User: The target is a VRR-NUC domain-containing protein from Eubacteriales: MLTIKESQEQAWLFQWAGYYEQRFPELRLLFHVPNGGRREKREAASLKRQGVKAGVPDLVLPSPHGGYCGLYIELKAGKNKTSKEQDEWIELLKEQGYFVTVCYGWREAADTIENYLMQPRTTILKNIS

The starting minibinder, 74 residues long, is: MRKRDKPYVVRYTSDGGKRVQETAYRFEDGRAEVVIEEKDKPVKRLKFKSLEEAFEYLKKVARKYDVPILKVDN

Here is the predicted structure of the unmutated complex.
């Protein structure tokens, strides 16, 4: 469920990402998963049939760094707790080799993304058998 | 004096069906260790005299489970 405060934090984060892209070109790959927010029942059912899933983290950066396949962030405003579904998704994604974390506010998310991108890229070693 | 980086990572599914991550860490004094992480089990640490020895170990793990070794160094 997106609140007005959460929508504002998302907007500020992407404003930051656009500005900071000159320093980290990988930020072009950052995107928002629109899996929350208020919806009419018919719209919610239609989106569910199209594969929208409760609990999927809000933000994805599919650039591999630090031994991870990519970064997922659940962005929270204030002191909102993660739901059971969100916690389950976080653990499943960690098991698949993603860096996954919860950030409170856009500034914490921006710091997390910057620290993540400062790590060396993850690459696959080939021909080692 | 210690400095940790993690040049290598291997991820695989154990015989019991659980996901496992093995990470090689290098210390500034030339020693290395492999940290083995599996859900609901204590973390295991294997110590090696050098990163090269840790890498040889990880090659055996990667071969056994038919998975790649992931490199983190530039």
């Amino acid at each position: 469920m997106l609140t007005i405060k959460e929508s504002q934090e998302q907007a500020w984060l992407f404003q930051w990402a656009g500005y900071y892209e000159q320093r980290f070109p990988e930020l072009r790959l950052l995107f928002h998963v629109p899996n929350g927010g208020r919806r009419e029942k018919r719209e919610a059912a239609s989106l569910k049939r199209q594969g929208v899933k409760a609990g999927v983290p809000d933000l994805v950066l599919p650039s591999p760094h630090g031994g991870y396949c990519g970064l997922y962030i659940e962005l929270k405003a204030g002191k909102n707790k993660t739901s059971k579904e969100q916690d389950e998704w976080i653990e499943l994604l960690k098991e698949q080799g993603y860096f996954v974390t919860v950030c409170y506010g856009w500034r914490e998310a921006a710091d997390t993304i910057e620290n993540y991108l400062m790590q060396p890229r993850t690459t696959i070693l080939k021909n080692i058998s | 004096m210690r400095k940790r980086d993690k040049p290598y990572v291997v991820r695989y599914t154990s015989d019991g069906g659980k996901r496992v991550q093995e990470t090689a860490y290098r210390f500034e004094d030339g020693r290395a260790e492999v940290v083995i992480e599996e859900k609901d089990k204590p973390v295991k640490r294997l110590k090696f005299k050098s990163l090269e020895e840790a890498f040889e170990y990880l090659k055996k793990v990667a071969r056994k489970y038919d998975v790649p070794i992931l490199k983190v160094d530039n």

Where do they meet?

Reply: All structures and binding outcomes here are computed, not measured. The binder's fifth strand pairs with a target strand, its Ile69 and Lys71 making backbone hydrogen bonds with target Leu125 and Thr123. Binder Tyr8 and Phe55 also rest against Leu125, while Lys6 and Arg11 reach the target loop at Gly66 and Gly67.

User: What does the binder mutation Ile69→Phe do?

Reply: Computed binding goes down. Isoleucine fits against target Leu125 and Ile128, whereas the variant has no reliable placement. The aromatic ring may be too bulky for this hydrophobic patch. The start remains the parent sequence, which changes only when a step improves on it.

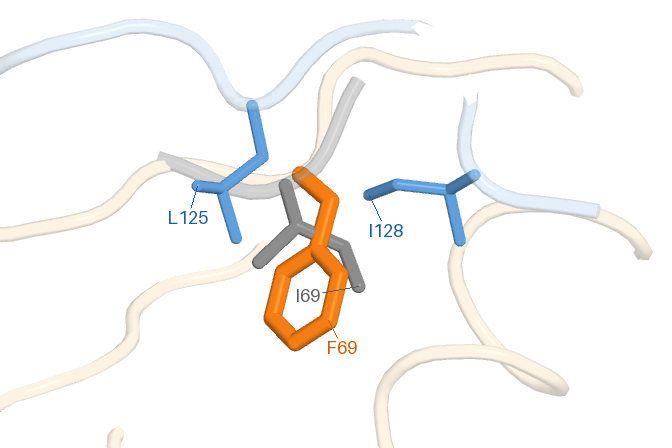
Ile69→Phe beside target Leu125 and Ile128, with the old side chain gray, the new one orange and target residues blue. These views use one predicted model apiece and draw its polar contacts as dashes; only those that persist from model to model count as bonds in the text.

User: And Arg11→Lys, on the first strand?

Reply: It is predicted to bind more weakly. Arginine hydrogen-bonds to the backbone of target Gly67 and touches Gly97. With lysine the docking becomes uncertain, suggesting that positive charge alone is not enough here.

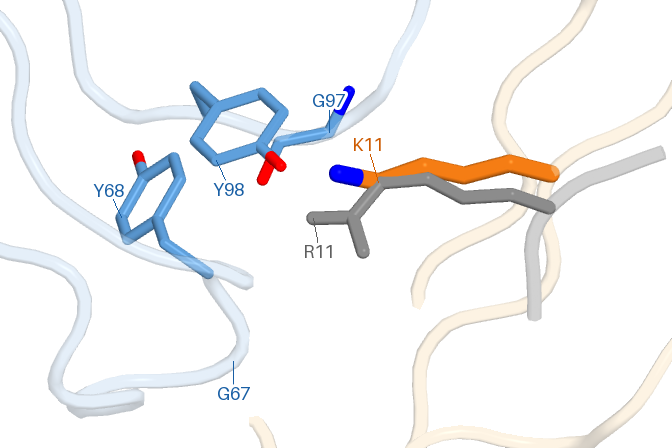
Arg11→Lys near target Gly67, Tyr68 and Gly97.

User: What about Pro7→Trp, on the same strand?

Reply: It comes out ahead in the prediction and enters the parent sequence. Neither residue makes a lasting target contact, so the interface offers no direct explanation. Replacing proline restores a backbone NH and might steady the strand.

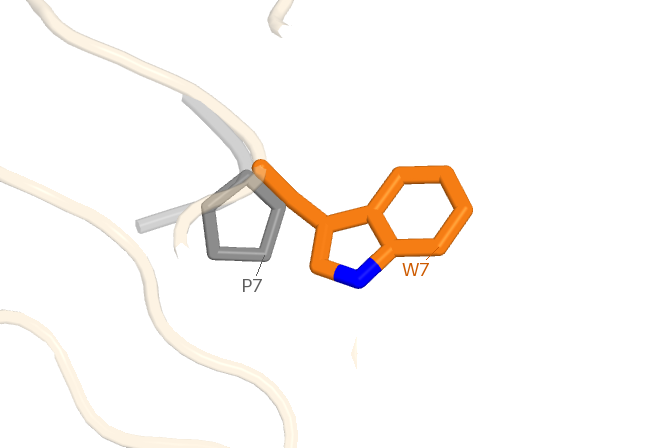
Pro7→Trp, with no target residue close enough to draw.

User: How does nearby Val9→Tyr fare?

Reply: Computed binding drops sharply. Valine only grazes target Gly67, and the tyrosine variant cannot be placed with confidence. There may be too little room for a ring beside that loop.

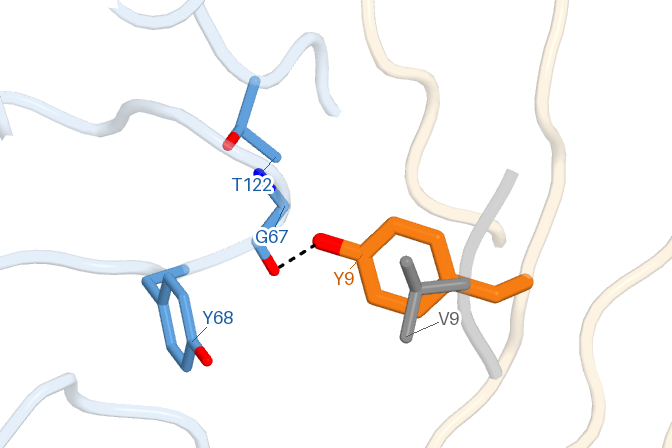
Val9→Tyr near target Gly67, Tyr68 and Thr122.

User: What about Lys59→Arg and Arg63→Glu in the helix, with Asp73→Phe in the tail?

Reply: The calculation strongly disfavors them. In the parent sequence, Lys59 touches target Ile128 and Arg63 hydrogen-bonds to the backbone of target Ser129. Asp73 pairs backbones with target Arg121 and hydrogen-bonds to Thr123. No dependable complex emerges for the variant. Reversing a charge or losing a polar group could be responsible, but this step cannot separate them.

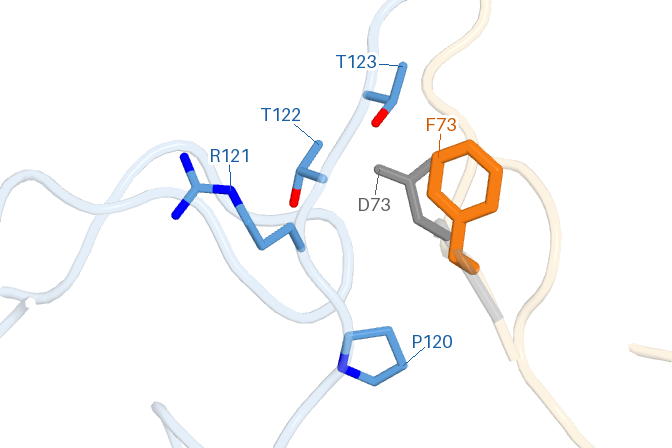
Asp73→Phe beside target Pro120 through Thr123.

User: And Asn74→Gln, at the C-terminus?

Reply: It comes out behind in the prediction. Both amide residues merely brush target Pro120, so the contacts do not explain the difference.

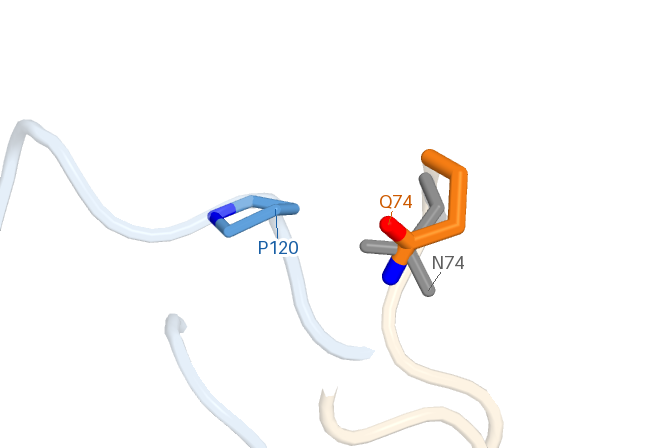
Asn74→Gln beside target Pro120.

User: What happens with Val9→His, Arg63→Ser and Ile69→Phe together?

Reply: Predicted binding is much weaker, with no clear binding arrangement. The original residues meet target Gly67, Ser129 and the Leu125 patch, respectively. Phe69 is already unfavorable alone, and the larger histidine or shorter serine may add to the cost.

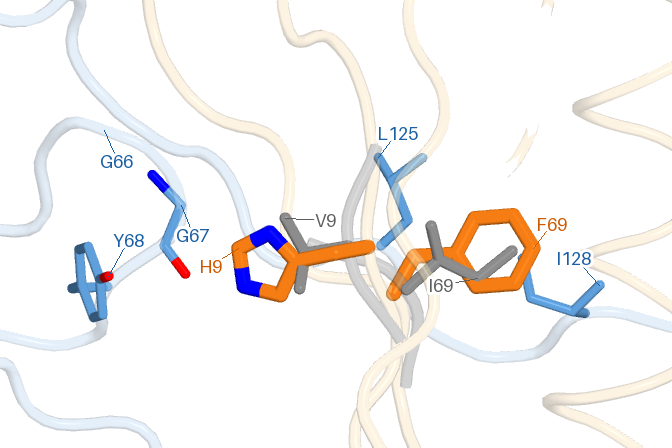
Ile69→Phe and Val9→His, overlaid on the parent sequence's pose, near target Gly67, Leu125 and Ile128.

User: How about Arg11→Thr?

Reply: Computed binding is essentially unchanged, and the parent sequence keeps arginine. Threonine gives up target Gly67 and Gly97 and touches Glu95 instead, while binder Val9 settles against Gly67. These contacts may compensate, so arginine's hydrogen bond appears replaceable even though lysine fares poorly.

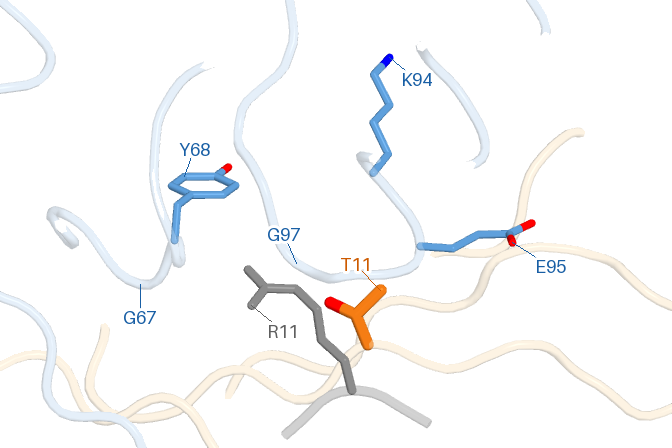
Arg11→Thr near target Gly67, Glu95 and Gly97.

User: What does Leu70→Val do on the fifth strand?

Reply: The calculation disfavors it. Leucine lies against target Ile124, while valine meets Gly67 and Thr122. Binder Arg19 also gains a salt bridge with target Glu91, but presses close to the like-charged Lys94. Valine's branching next to the backbone may suit this spot poorly.

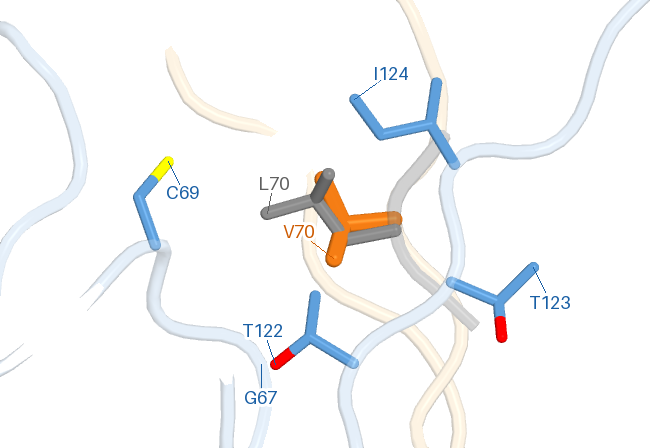
Leu70→Val near target Gly67, Thr122 and Ile124.

User: And Arg19→Asn on the second strand, with Leu70→Ser and Asp73→Lys?

Reply: This step falls far behind in the prediction and leaves the binder's position unresolved. It alters the residues touching target Glu95, Ile124 and Arg121. Lysine might be repelled by Arg121, though no single mutation can be blamed.

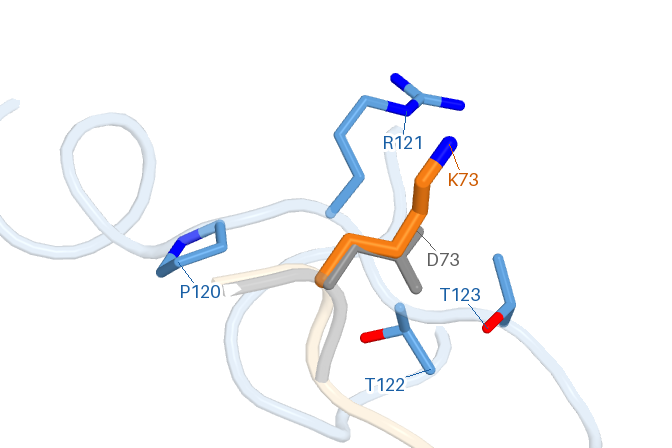
Asp73→Lys beside target Pro120 through Thr123.

User: What about Lys6→Leu, on the first strand?

Reply: Computed binding decreases. Lysine donates a hydrogen bond to the backbone of target Gly66. Leucine's side chain has no donor and only skims that glycine, which plausibly accounts for the loss.

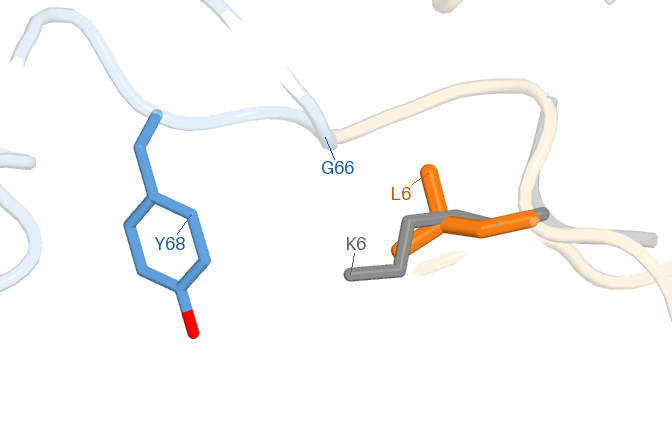
Lys6→Leu near target Gly66 and Tyr68.

User: How does Asn74→Leu fare?

Reply: It is predicted to bind far more weakly, and its docking is unreliable. Asparagine hardly touches target Pro120, so lost contacts cannot readily explain an effect this large.

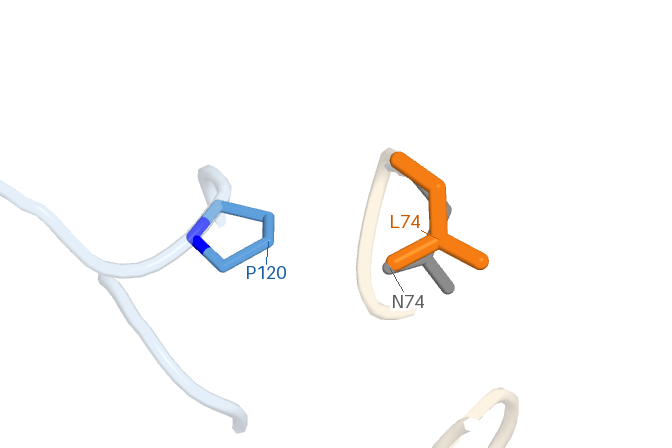
Asn74→Leu beside target Pro120.

User: What about Gly17→Lys on the second strand, plus Arg63→Lys and Leu70→Phe?

Reply: Computed binding falls steeply, with no convincing complex. Gly17 has no regular target partner, Arg63 bonds to target Ser129, and Leu70 meets target Ile124. Phenylalanine could crowd the paired strands, but its effect is not isolated.

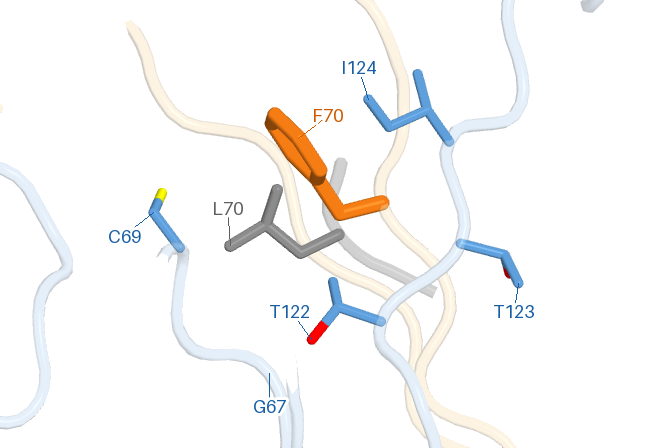
Leu70→Phe near target Gly67, Thr122 and Ile124.

User: And the consecutive mutations Val72→Leu, Asp73→Asn and Asn74→Gln?

Reply: They are heavily disfavored by the calculation. The original stretch runs along target Pro120, Arg121 and Thr123, whereas the variant finds no well-defined position. Gln74 is unfavorable alone, and extra bulk at 72 or lost charge at 73 may compound that.

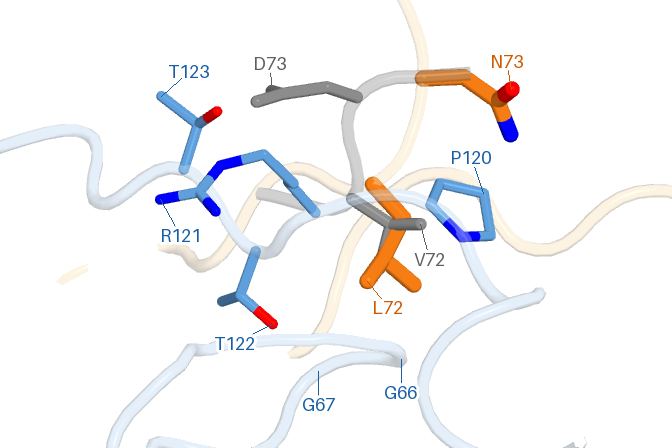
Val72→Leu and Asp73→Asn near target Gly66, Pro120, Arg121 and Thr123.

User: What do Lys6→His, Val72→Tyr and Asp73→Gln do?

Reply: Predicted binding weakens greatly, and the variant's contacts cannot be trusted. Histidine may not reach target Gly66 as lysine does, tyrosine may crowd target Pro120, and glutamine may miss aspartate's bond to target Thr123. Any of these could contribute.

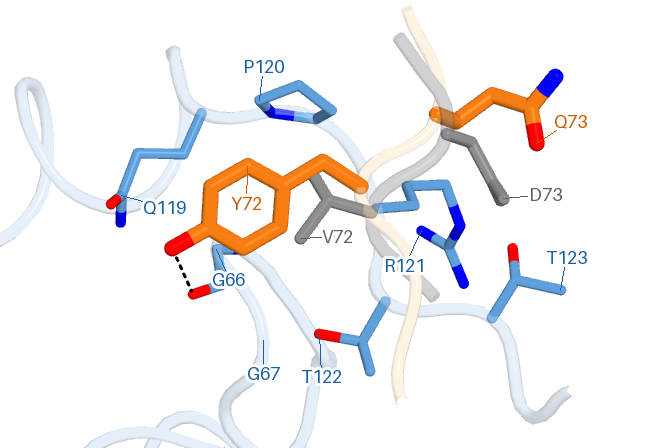
Val72→Tyr and Asp73→Gln near target Gly66, Pro120, Arg121 and Thr123.

User: How about Trp7→Pro, Arg11→Tyr and Asn74→Gln?

Reply: They come out well behind in the prediction, a large loss with no settled docking. This step undoes the helpful mutation at 7, repeats the unfavorable one beside target Pro120, and removes the arginine bonded to target Gly67. Tyrosine's own share is unknown.

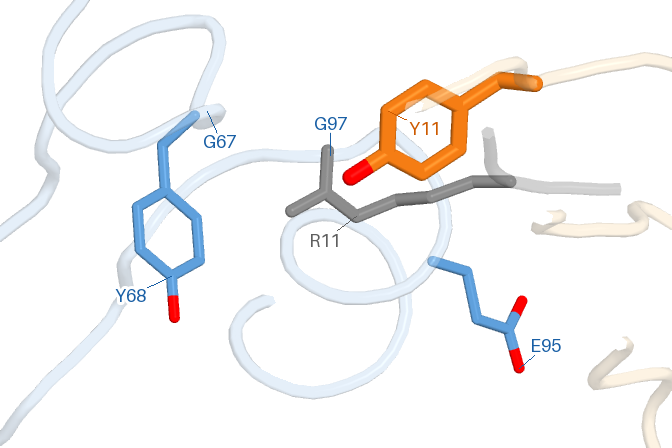
Arg11→Tyr near target Gly67, Tyr68, Glu95 and Gly97.

User: And Asp5→Lys, Gln21→Glu and Glu37→Ser, across the first three strands?

Reply: This variant is predicted to bind more tightly and becomes the parent sequence. None of these positions holds a target contact before or after. Binder Arg19 gains a salt bridge with target Glu91 and lies against the like-charged Lys94. That shift also accompanies the unfavorable Leu70→Val, so it is not a sufficient explanation. The altered charges may act indirectly.

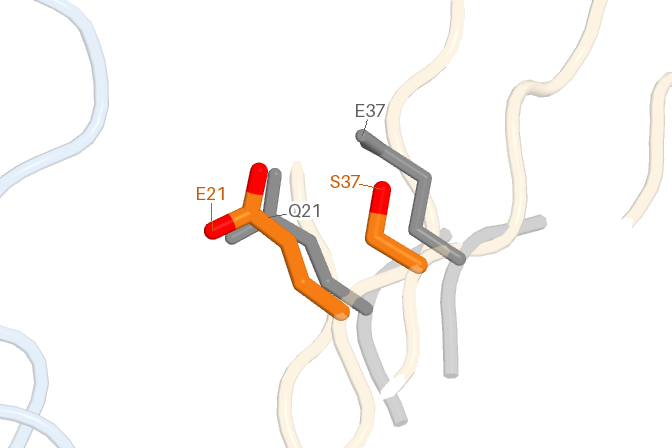
Gln21→Glu and Glu37→Ser, with no target residue close enough to draw.

User: What does Leu70→Ala do?

Reply: Computed binding goes up, and alanine joins the parent sequence. It trades leucine's contacts with target Thr122 and Ile124 for one with Gly67, while binder Lys71 and Asp73 gain packing against target Thr123 and Arg121. Valine also reaches Gly67, in an earlier parent sequence, so the advantage may lie in a small, unbranched side chain letting the strands sit closer.

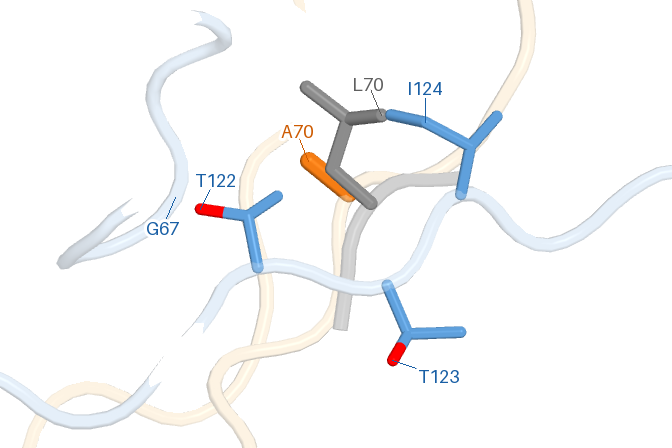
Leu70→Ala near target Gly67, Thr122, Thr123 and Ile124.

User: What about Tyr8→Met, Lys59→Leu and Ile69→Lys?

Reply: The calculation disfavors them by a wide margin and yields no credible placement. The original residues together cover target Leu125 and Ile128. A charged lysine against that hydrophobic patch is a plausible cost, although the other mutations may matter too.

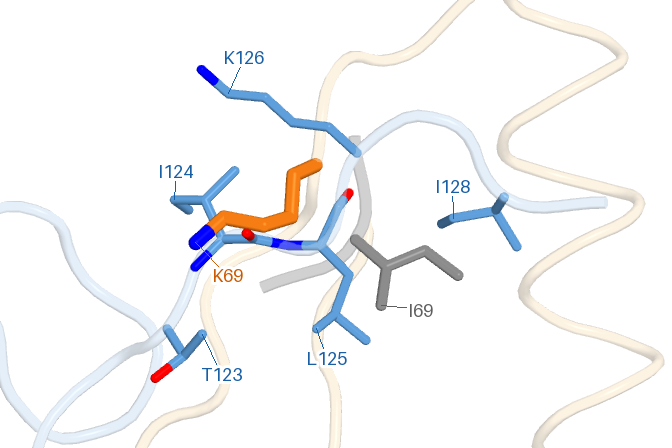
Ile69→Lys, overlaid on the parent sequence's pose, near target Leu125, Lys126 and Ile128.

User: Which design is best overall?

Reply: The one carrying Asp5→Lys, Pro7→Trp, Gln21→Glu, Glu37→Ser and Leu70→Ala, which is predicted to bind far more tightly than the start, with a confidently modelled interface.

Its sequence is: MRKRKKWYVVRYTSDGGKRVEETAYRFEDGRAEVVISEKDKPVKRLKFKSLEEAFEYLKKVARKYDVPIAKVDN

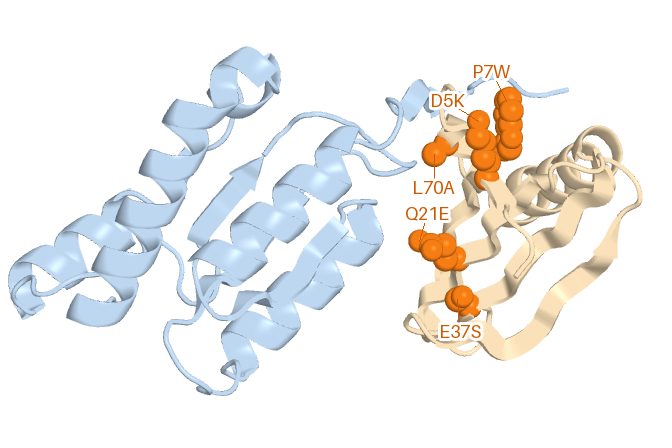
The final complex, with the target pale blue, the binder pale orange and side chains that differ from the start as orange spheres.

User: What does this target want from a binder?

Reply: The predictions favor backbone pairing from binder Ile69, Lys71 and Asp73 to target Leu125, Thr123 and Arg121. They favor hydrophobic cover for target Leu125 and Ile128, supplied by binder Ile69, Tyr8, Phe55 and the long side chain of Lys59. Along the paired stretch, the preferred binder has a small alanine at 70, a compact valine at 72, a hydrogen-bonding aspartate at 73 and asparagine at 74.

Alongside, binder Lys6 and Arg11 donate hydrogen bonds to target Gly66 and Gly67, though threonine does about as well at 11. Binder Arg19 and Asp40 form salt bridges with target Glu91 and Lys94. Away from the contacts, tryptophan is favored over proline at 7.

The predictions argue against phenylalanine at binder position 69, tyrosine at 9, leucine at 6, lysine at 11, valine at 70, and glutamine or leucine at 74. They also discourage replacing Val72 or Asp73, though that evidence comes only from combined mutations.